The target is elongation factor Tu from Gammaproteobacteria, the protein that delivers aminoacyl-tRNA to the ribosome; the sequence shown may represent a single domain.

Target sequence: MSFTILAEVEVIKVEHKDCLARFASGARPTISYKGLEVSGSSFASCAINLGDVEEAFPGDKLEIEIGFLNPELHESLMYVGLEFGLYAGPWMIAKGTVSLLSNSI

The site is a patch of strands and their surrounding loops. The target's strands supply T30, F43 to A47, A88 and W91, while its loops supply the stretch from D18 to P29, along with S41, L69, N70, G89 and P90. The design is an 84-residue helical minibinder that meets this surface mainly through helices 3 and 4 and its C-terminal loop.

Starting design: MSKKEYIKRAEEVAEKLAEALKKGDKKMLNRAIKEFHSLVLSALKYKGVFFHMDVIWAVAEAMKERGINYDDYAAEIMKGLKNQ

The two are predicted to dock like this:
């Protein structure tokens, strides 16, 4: 069983010129939640799935599925409408908003 | 360094991070964080952003195997990396 979310994301141009990011299924970014002064870390290791979309580019807006390496820390924090960023290391590659919470069987 | 060597180094770094966190040893933790930074920046230069993310995931996964949830410490571990 695993915890996943659906989210609407906008792919953004990477802030650092030497870090070229690709946004595709199987990418394992770090998610960070907007405006949280949550004790401990607001960062989580995750993996993305774009479904039938093979790749997205800066400026693209799409719905994706996000799974988590360590869901137990984040399951109770998640709610529809929670805003977040996706990062390759320290560089933001997308912004998003949770649209649905799901538990797989 | 090959992909296999990066994964081996990720496991070694994860072990050091986990040990430092379990002991609460700040000096040991700072050394392990520096090794983490060096490894993931090297991975970025070697195969780009996807591999960079894969190596970070490998560290987090290996820490989980050692009873430490990387996500609890990710902000501290990542601190300063962007400026290197």
């Amino acid at each position: 069983m695993s915890f996943t979310i659906l989210a609407e994301v906008e792919v953004i141009k990477v802030e650092h010129k030497d870090c070229l990011a690709r946004f595709a299924s199987g990418a394992r970014p770090t998610i960070s939640y907007k405006g949280l002064e949550v004790s401990g870390s607001s960062f989580a290791s995750c993996a993305i799935n774009l479904g039938d979309v093979e790749e997205a580019f800066p400026g693209d807006k799409l719905e994706i599925e996000i799974g988590f390496l360590n869901p137990e820390l984040h399951e109770s924090l998640m709610y529809v409408g929670l805003e977040f960023g996706l990062y390759a290391g320290p560089w933001m590659i997308a912004k998003g908003t949770v649209s649905l919470l799901s538990n797989s069987i | 360094m090959s992909k296999k060597e990066y994964i081996k180094r990720a496991e070694e770094v994860a072990e050091k991070l986990a040990e430092a966190l379990k002991k609460g040893d700040k000096k040991m933790l700072n050394r392990a964080i520096k090794e983490f930074h060096s490894l993931v920046l090297s991975a970025l230069k070697y195969k780009g952003v996807f591999f960079h993310m894969d190596v970070i995931w490998a560290v987090a996964e290996a820490m989980k195997e050692r009873g430490i949830n990387y996500d609890d410490y990710a902000a501290e571990i990542m601190k300063g990396l962007k400026n290197q």

All structures and outcomes here are computed, with binding predicted from a model's assessment of the interface rather than measured. Every change is made in the binder, and each trial builds on and is compared with the best design so far.

Trial 1, K82R, leaves the score essentially unchanged. In the binder's C-terminal loop, K82 forms a salt bridge with target E15 and lies against target P90 and W91. Arginine keeps the positive charge but only the P90 contact, which suggests that the salt bridge matters little. The starting design is retained.

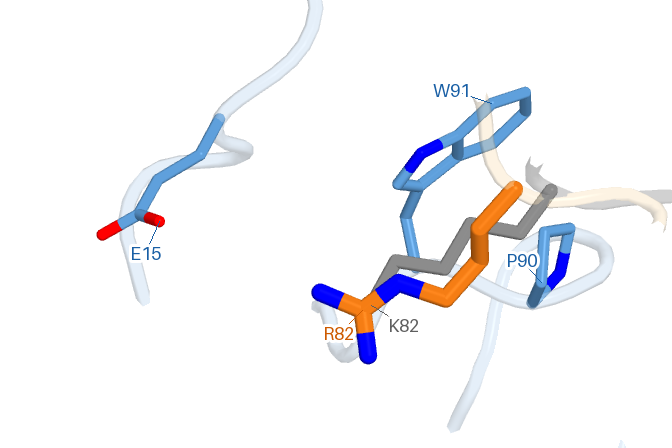
K82R near target E15, P90 and W91, with the old side chain gray, the new one orange and target residues blue, as in all close-ups. Only one of the repeated predictions is pictured each time, with dashes for its possible hydrogen bonds; the description keeps to bonds found in a majority of the models.

Trial 2 introduces F50M, which is superior by the score. F50, in helix 3, rests on target R22, A24 and A27. Methionine keeps R22 and A27, and binder L44, K45 and H52 pick up target C19, D18 and A88, respectively. A flexible hydrophobic chain may fit this loop more easily than a rigid ring, letting its neighbors settle closer. M50 is carried forward.

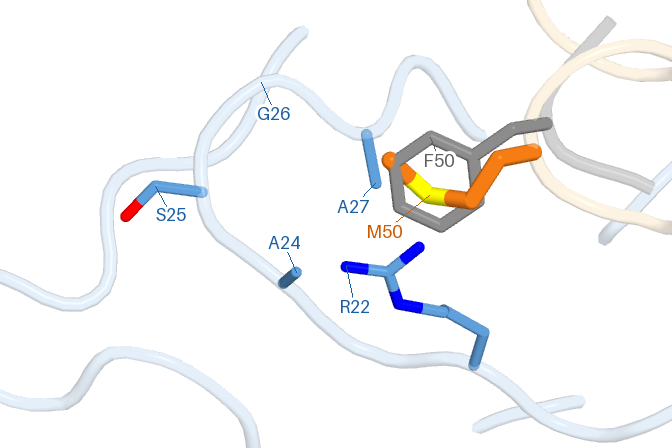
F50M beside target R22 and the A24 to A27 stretch.

In trial 3, A74Y is superior by the score and is kept. The alanine in helix 4 reaches only target F43. Tyrosine also touches target T30 and L36 and hydrogen-bonds to the backbone of G89. Its ring probably fills space that alanine leaves empty, with the hydroxyl finding a polar partner at the far end.

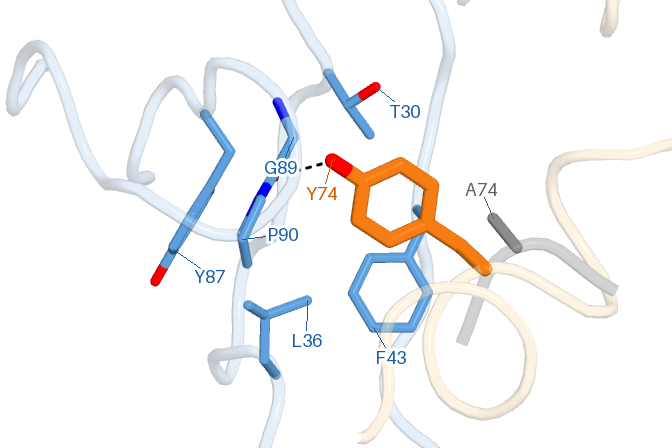
A74Y among target T30, L36, F43 and G89.

Trial 4 combines M53E+D71F and is far inferior by the score. M53, in helix 3, lies against target R28, P29, A88 and I93; glutamate loses I93 and brings a charge into largely nonpolar surroundings, although it bonds to the R28 backbone. In helix 4, phenylalanine adds a contact with target T30 but gives up the hydrogen bonds from D71 to target S45. Either change could be responsible, and neither is kept.

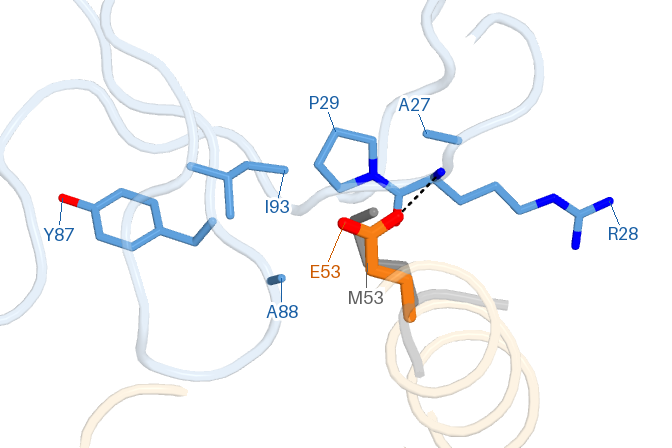
M53E with target R28, P29, A88 and I93.

With D71S alone, trial 5 is far inferior by the score. D71 fits against target F43, A44 and S45 and bonds to both the side chain and backbone of S45. Serine makes just one hydrogen bond, to the F43 backbone. It appears too short to cover this strand, and D71 stays.

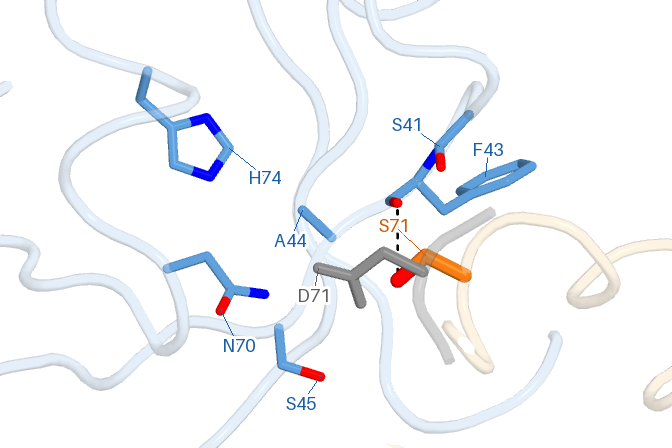
D71S beside target F43, A44 and S45.

Trial 6 makes Y74S, and the result is inferior by the score. Serine still touches target F43 and forms hydrogen bonds with its backbone and with target S41, but it loses T30, L36 and the G89 bond. As with alanine, a small side chain seems unable to span this space, even with new polar contacts. Y74 is retained.

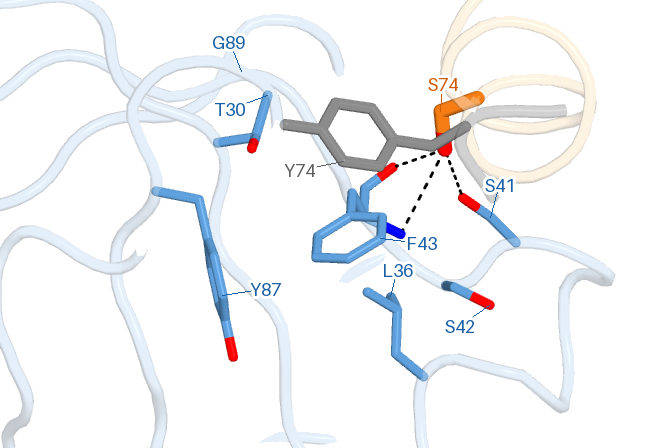
Y74S with target T30, L36, S41, F43 and G89.

Y70V, in trial 7, is inferior by the score and is dropped. Binder Y70, in helix 4, only grazes target S45, and valine makes no lasting contact. The neighboring D71 loses its contact with target F43 and a hydrogen bond to S45. The cost may therefore be indirect, with tyrosine helping to position the helix and β-branched valine suiting it less well.

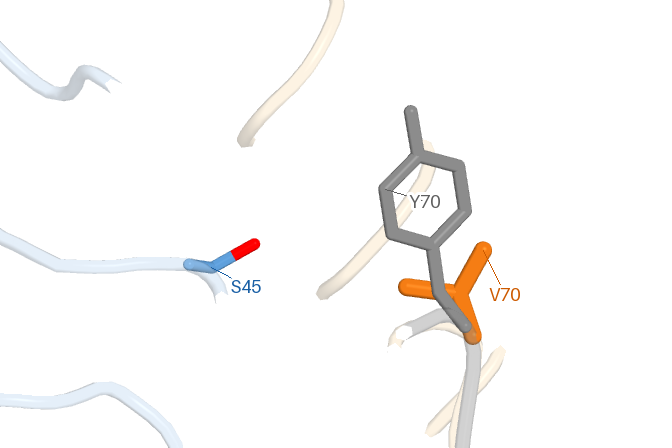
Y70V near target S45.

Trial 8 pairs H52F+L81M and proves superior by the score. In helix 3, H52 touches only target A88, whereas phenylalanine extends across A88, G89 and W91, a surface suited to a nonpolar ring. In the C-terminal loop, methionine keeps leucine's contact with target P90. Binder D54 also gains a salt bridge with target R28. The broader contact of F52 is a plausible explanation, but the two changes are not separated here. Both are carried forward.

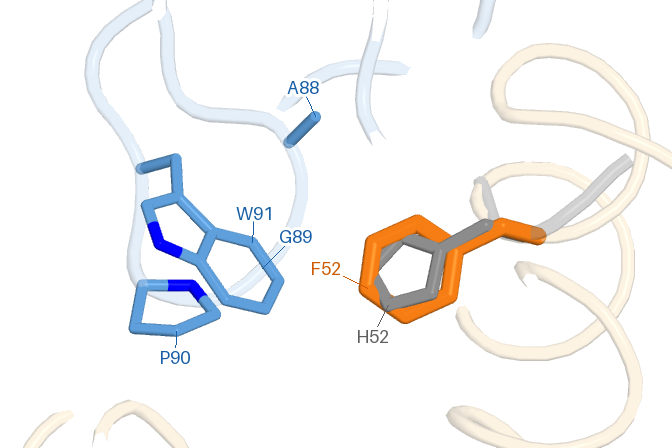
H52F against target A88, G89, P90 and W91.

For K64P+D71W, trial 9, the score is about level. Proline in helix 3 removes the hydrogen bonds from K64 to target N70 and the L69 backbone. Tryptophan gives up aspartate's bonds to target S45, but covers T30 and F43 to S45, while its backbone bonds to S41. The large ring may offset the lost polar contacts, so aspartate is apparently not the only workable residue at 71. The best design so far stands.

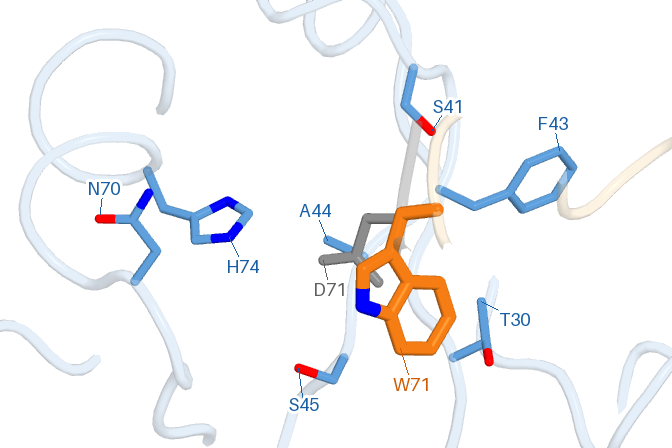
D71W with target T30, S41, F43, A44 and S45.

Trial 10, A60E+M78Q, is far inferior by the score. A60, in helix 3, sits at the edge of contact with target S45 and L69, and M78, in helix 4, lies against target L36, G89 and P90. The variant cannot be placed reliably on the target, so its contacts are unknown. Glutamate may crowd the first site, or glutamine may be too polar for the second. Both are discarded.

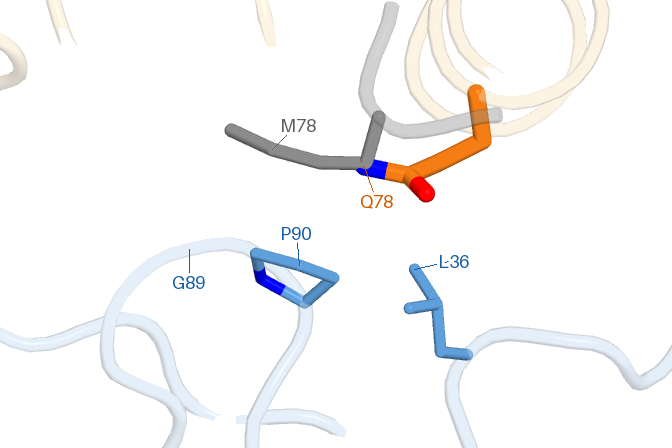
M78Q laid onto the earlier design's pose, with target L36, G89 and P90.

In trial 11, V49A+A60S comes out inferior by the score. Both positions are in helix 3. V49 brushes target C19, L20, R22 and A88, while alanine settles against A21. S60 adds a hydrogen bond to target S45, but binder D71 loses its packing there. The new bond may not repay these shifts, though the contacts single out neither change. The pair is not kept.

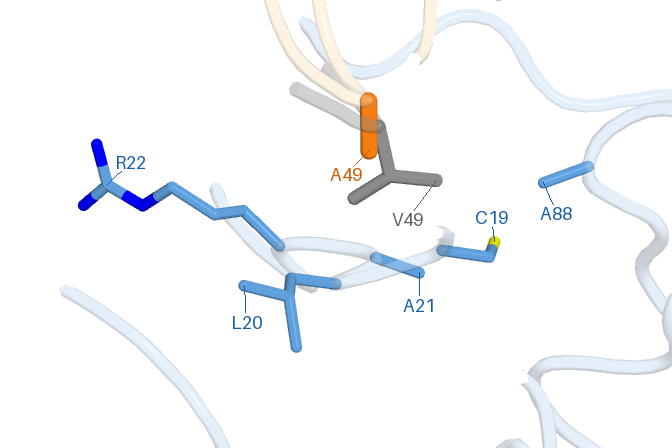
V49A near target C19 to R22 and A88.

The D54Y+M78K variant of trial 12 is far inferior by the score and is set aside. Tyrosine in helix 3 removes the charge that pairs D54 with target R28, and lysine puts a charge where M78 meets target L36, G89 and P90. Again, no dependable binding arrangement emerges. Both polar replacements of M78 are consistent with a need for hydrophobicity there, but each comes with a second change.

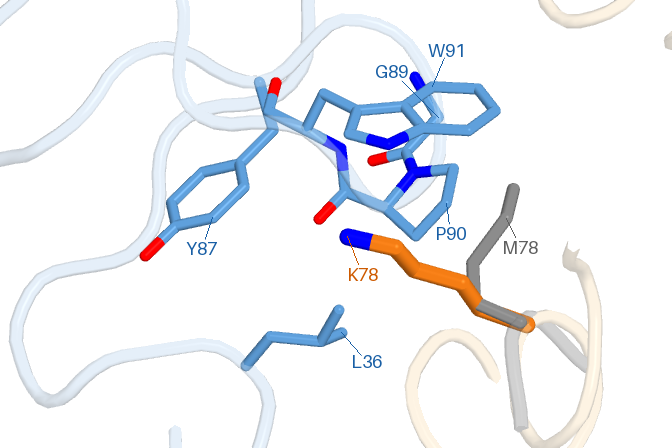
M78K laid onto the earlier design's pose, with target L36, G89, P90 and W91.

Trial 13 brings K47A+D72K, which is superior by the score. Neither K47, in the loop before helix 3, nor its replacement contacts the target consistently. D72, in helix 4, is also out of contact, and lysine only skims target S39 and S41. Elsewhere, binder V49 gains target C19, and binder E61 and K64 gain target L69, while some other contacts lapse. The contacts do not clearly explain the improvement. Both changes are carried forward.

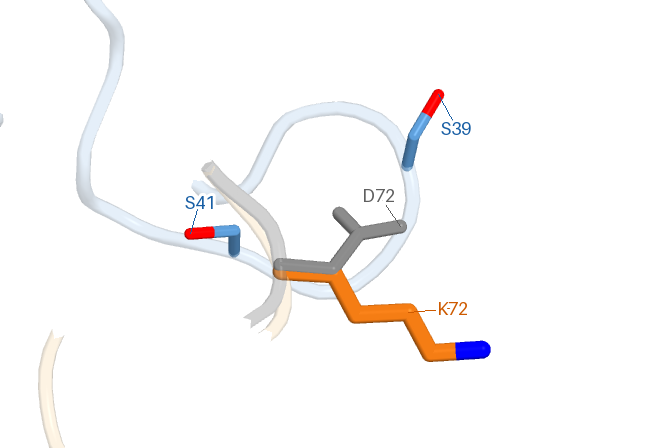
D72K near target S39 and S41.

A75P+M81L, trial 14, is far inferior by the score. Proline presses more closely than alanine on target F43, and leucine, like methionine, touches target P90, but the salt bridge from binder D54 to target R28 disappears. Proline lacks the amide hydrogen needed within a helix and may distort helix 4. Since the pair also reverses an earlier change at 81, the cause remains uncertain. Neither is kept.

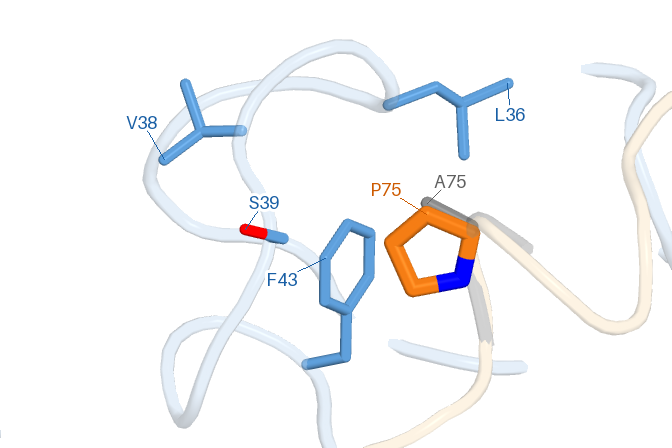
A75P with target L36, V38, S39 and F43.

Trial 15 reverses a charge with K64E and is far inferior by the score. K64 lies along target L69 and N70, bonding to the backbone of the first and the side chain of the second. Glutamate retains only an N70 hydrogen bond. A carboxylate cannot donate to a backbone carbonyl and may be repelled by one. Because proline is tolerated here alongside D71W, the negative charge may matter as much as the lost contacts. K64 stays.

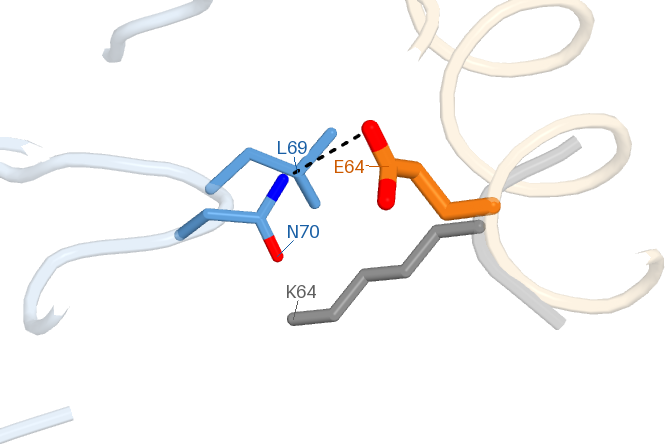
K64E beside target L69 and N70.

In trial 16, the single change M81Q is far inferior by the score. Glutamine still touches target P90, but binder M78 loses P90, and binder K82 loses both target W91 and its bond to the P90 backbone. A polar amide, though similar in size to methionine, probably loosens this hydrophobic cluster. M81 is retained.

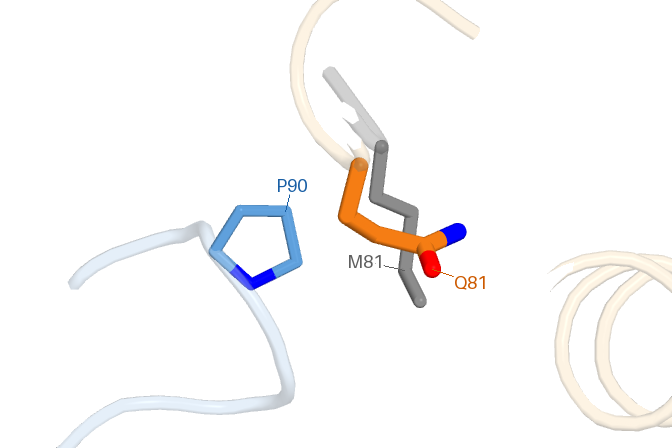
M81Q beside target P90.

Trial 17 makes W57F, which is inferior by the score. In helix 3, W57 spans target R28, S45, C46, A47 and L69. Phenylalanine keeps all but A47, and the salt bridge from binder D54 to target R28 is lost. The smaller ring likely fills this broad site less completely, so W57 remains.

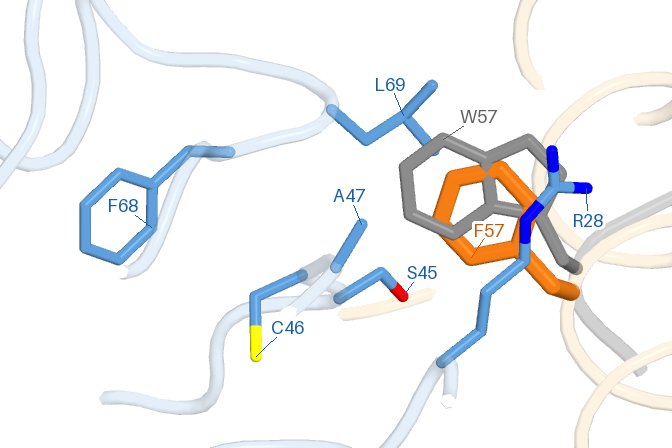
W57F among target R28, S45, C46, A47 and L69.

With V49I+K82L, trial 18 is far inferior by the score. Isoleucine trades valine's contacts with target C19 and R22 for A88. Leucine still lies against target P90 and W91 but loses the hydrogen bond to the P90 backbone, and binder M78 loses P90. Extra bulk at 49 or the loss of a long, basic side chain at 82 could account for the result. Neither change is adopted.

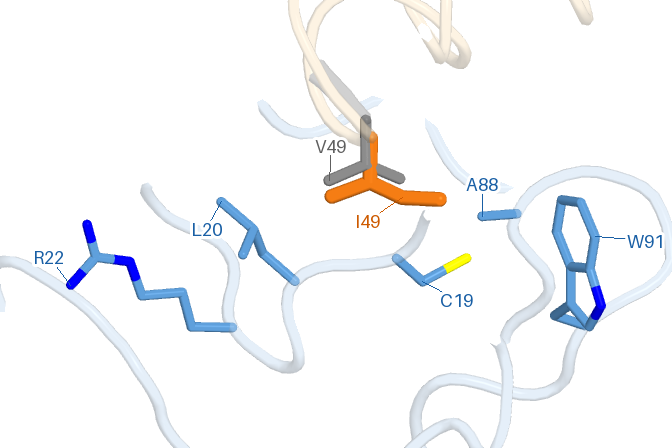
V49I with target C19, L20, R22, A88 and W91.

Trial 19, D71P, is far inferior by the score and is dropped. D71 lies along target F43 to S45, with hydrogen bonds to S45 and, through its own backbone, to S41. Proline touches only A44 and makes none of these bonds. Like serine, it seems to offer neither the polar fit of aspartate nor the coverage of tryptophan.

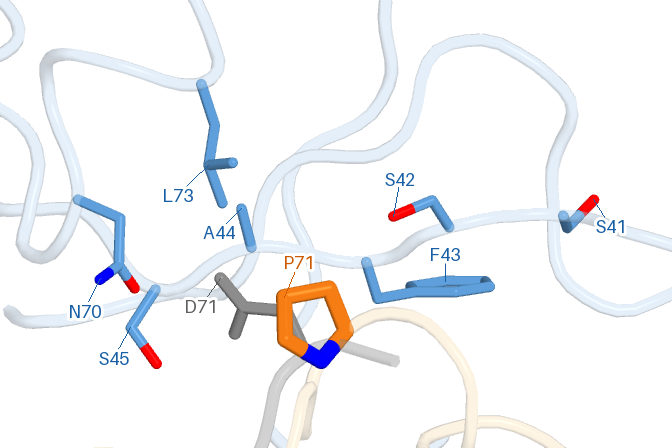
D71P with target S41, F43, A44 and S45.

The best design overall is that of trial 13, carrying K47A+F50M+H52F+D72K+A74Y+L81M. Its predicted binding is far superior to that of the starting design, and its interface is modelled with confidence.

Final design: MSKKEYIKRAEEVAEKLAEALKKGDKKMLNRAIKEFHSLVLSALKYAGVMFFMDVIWAVAEAMKERGINYDKYYAEIMKGMKNQ

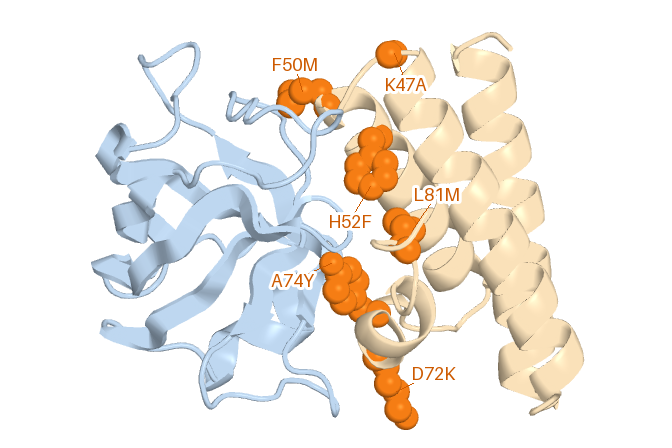
The whole final complex, with the target pale blue, the binder pale orange and side chains that differ from the start as orange spheres.

For this target, the predictions favor large aromatic residues supported by flexible hydrophobic ones. The clearest preferences are binder W57 across target R28, S45 to A47 and L69; binder Y74 between target T30, F43 and G89; binder M50 against the target's A27 loop; and a nonpolar residue such as M81 against target P90. Evidence from paired changes also favors binder F52 over target A88 to W91, M53 near target P29, M78 on target G89 and P90, and V49 beside target C19 and R22.

The favored polar contacts are binder D71 with target S45 and binder K64 with target L69 and N70, although W71 together with P64 is predicted to do about as well. Binder D54 pairs with target R28, but its contribution is not isolated. Lysine or arginine serves at binder position 82, and Y70, A47 and K72 are worth keeping despite little direct contact.

The predictions disfavor smaller side chains at binder positions 57 and 74, valine at 70, serine or proline at 71, glutamate at 64 and glutamine at 81. Less certainly, they argue against polar or charged residues at 53, 60 and 78, and proline at 75. Overall, they favor covering the target's nonpolar surface while preserving the hydrogen bonds along its edge.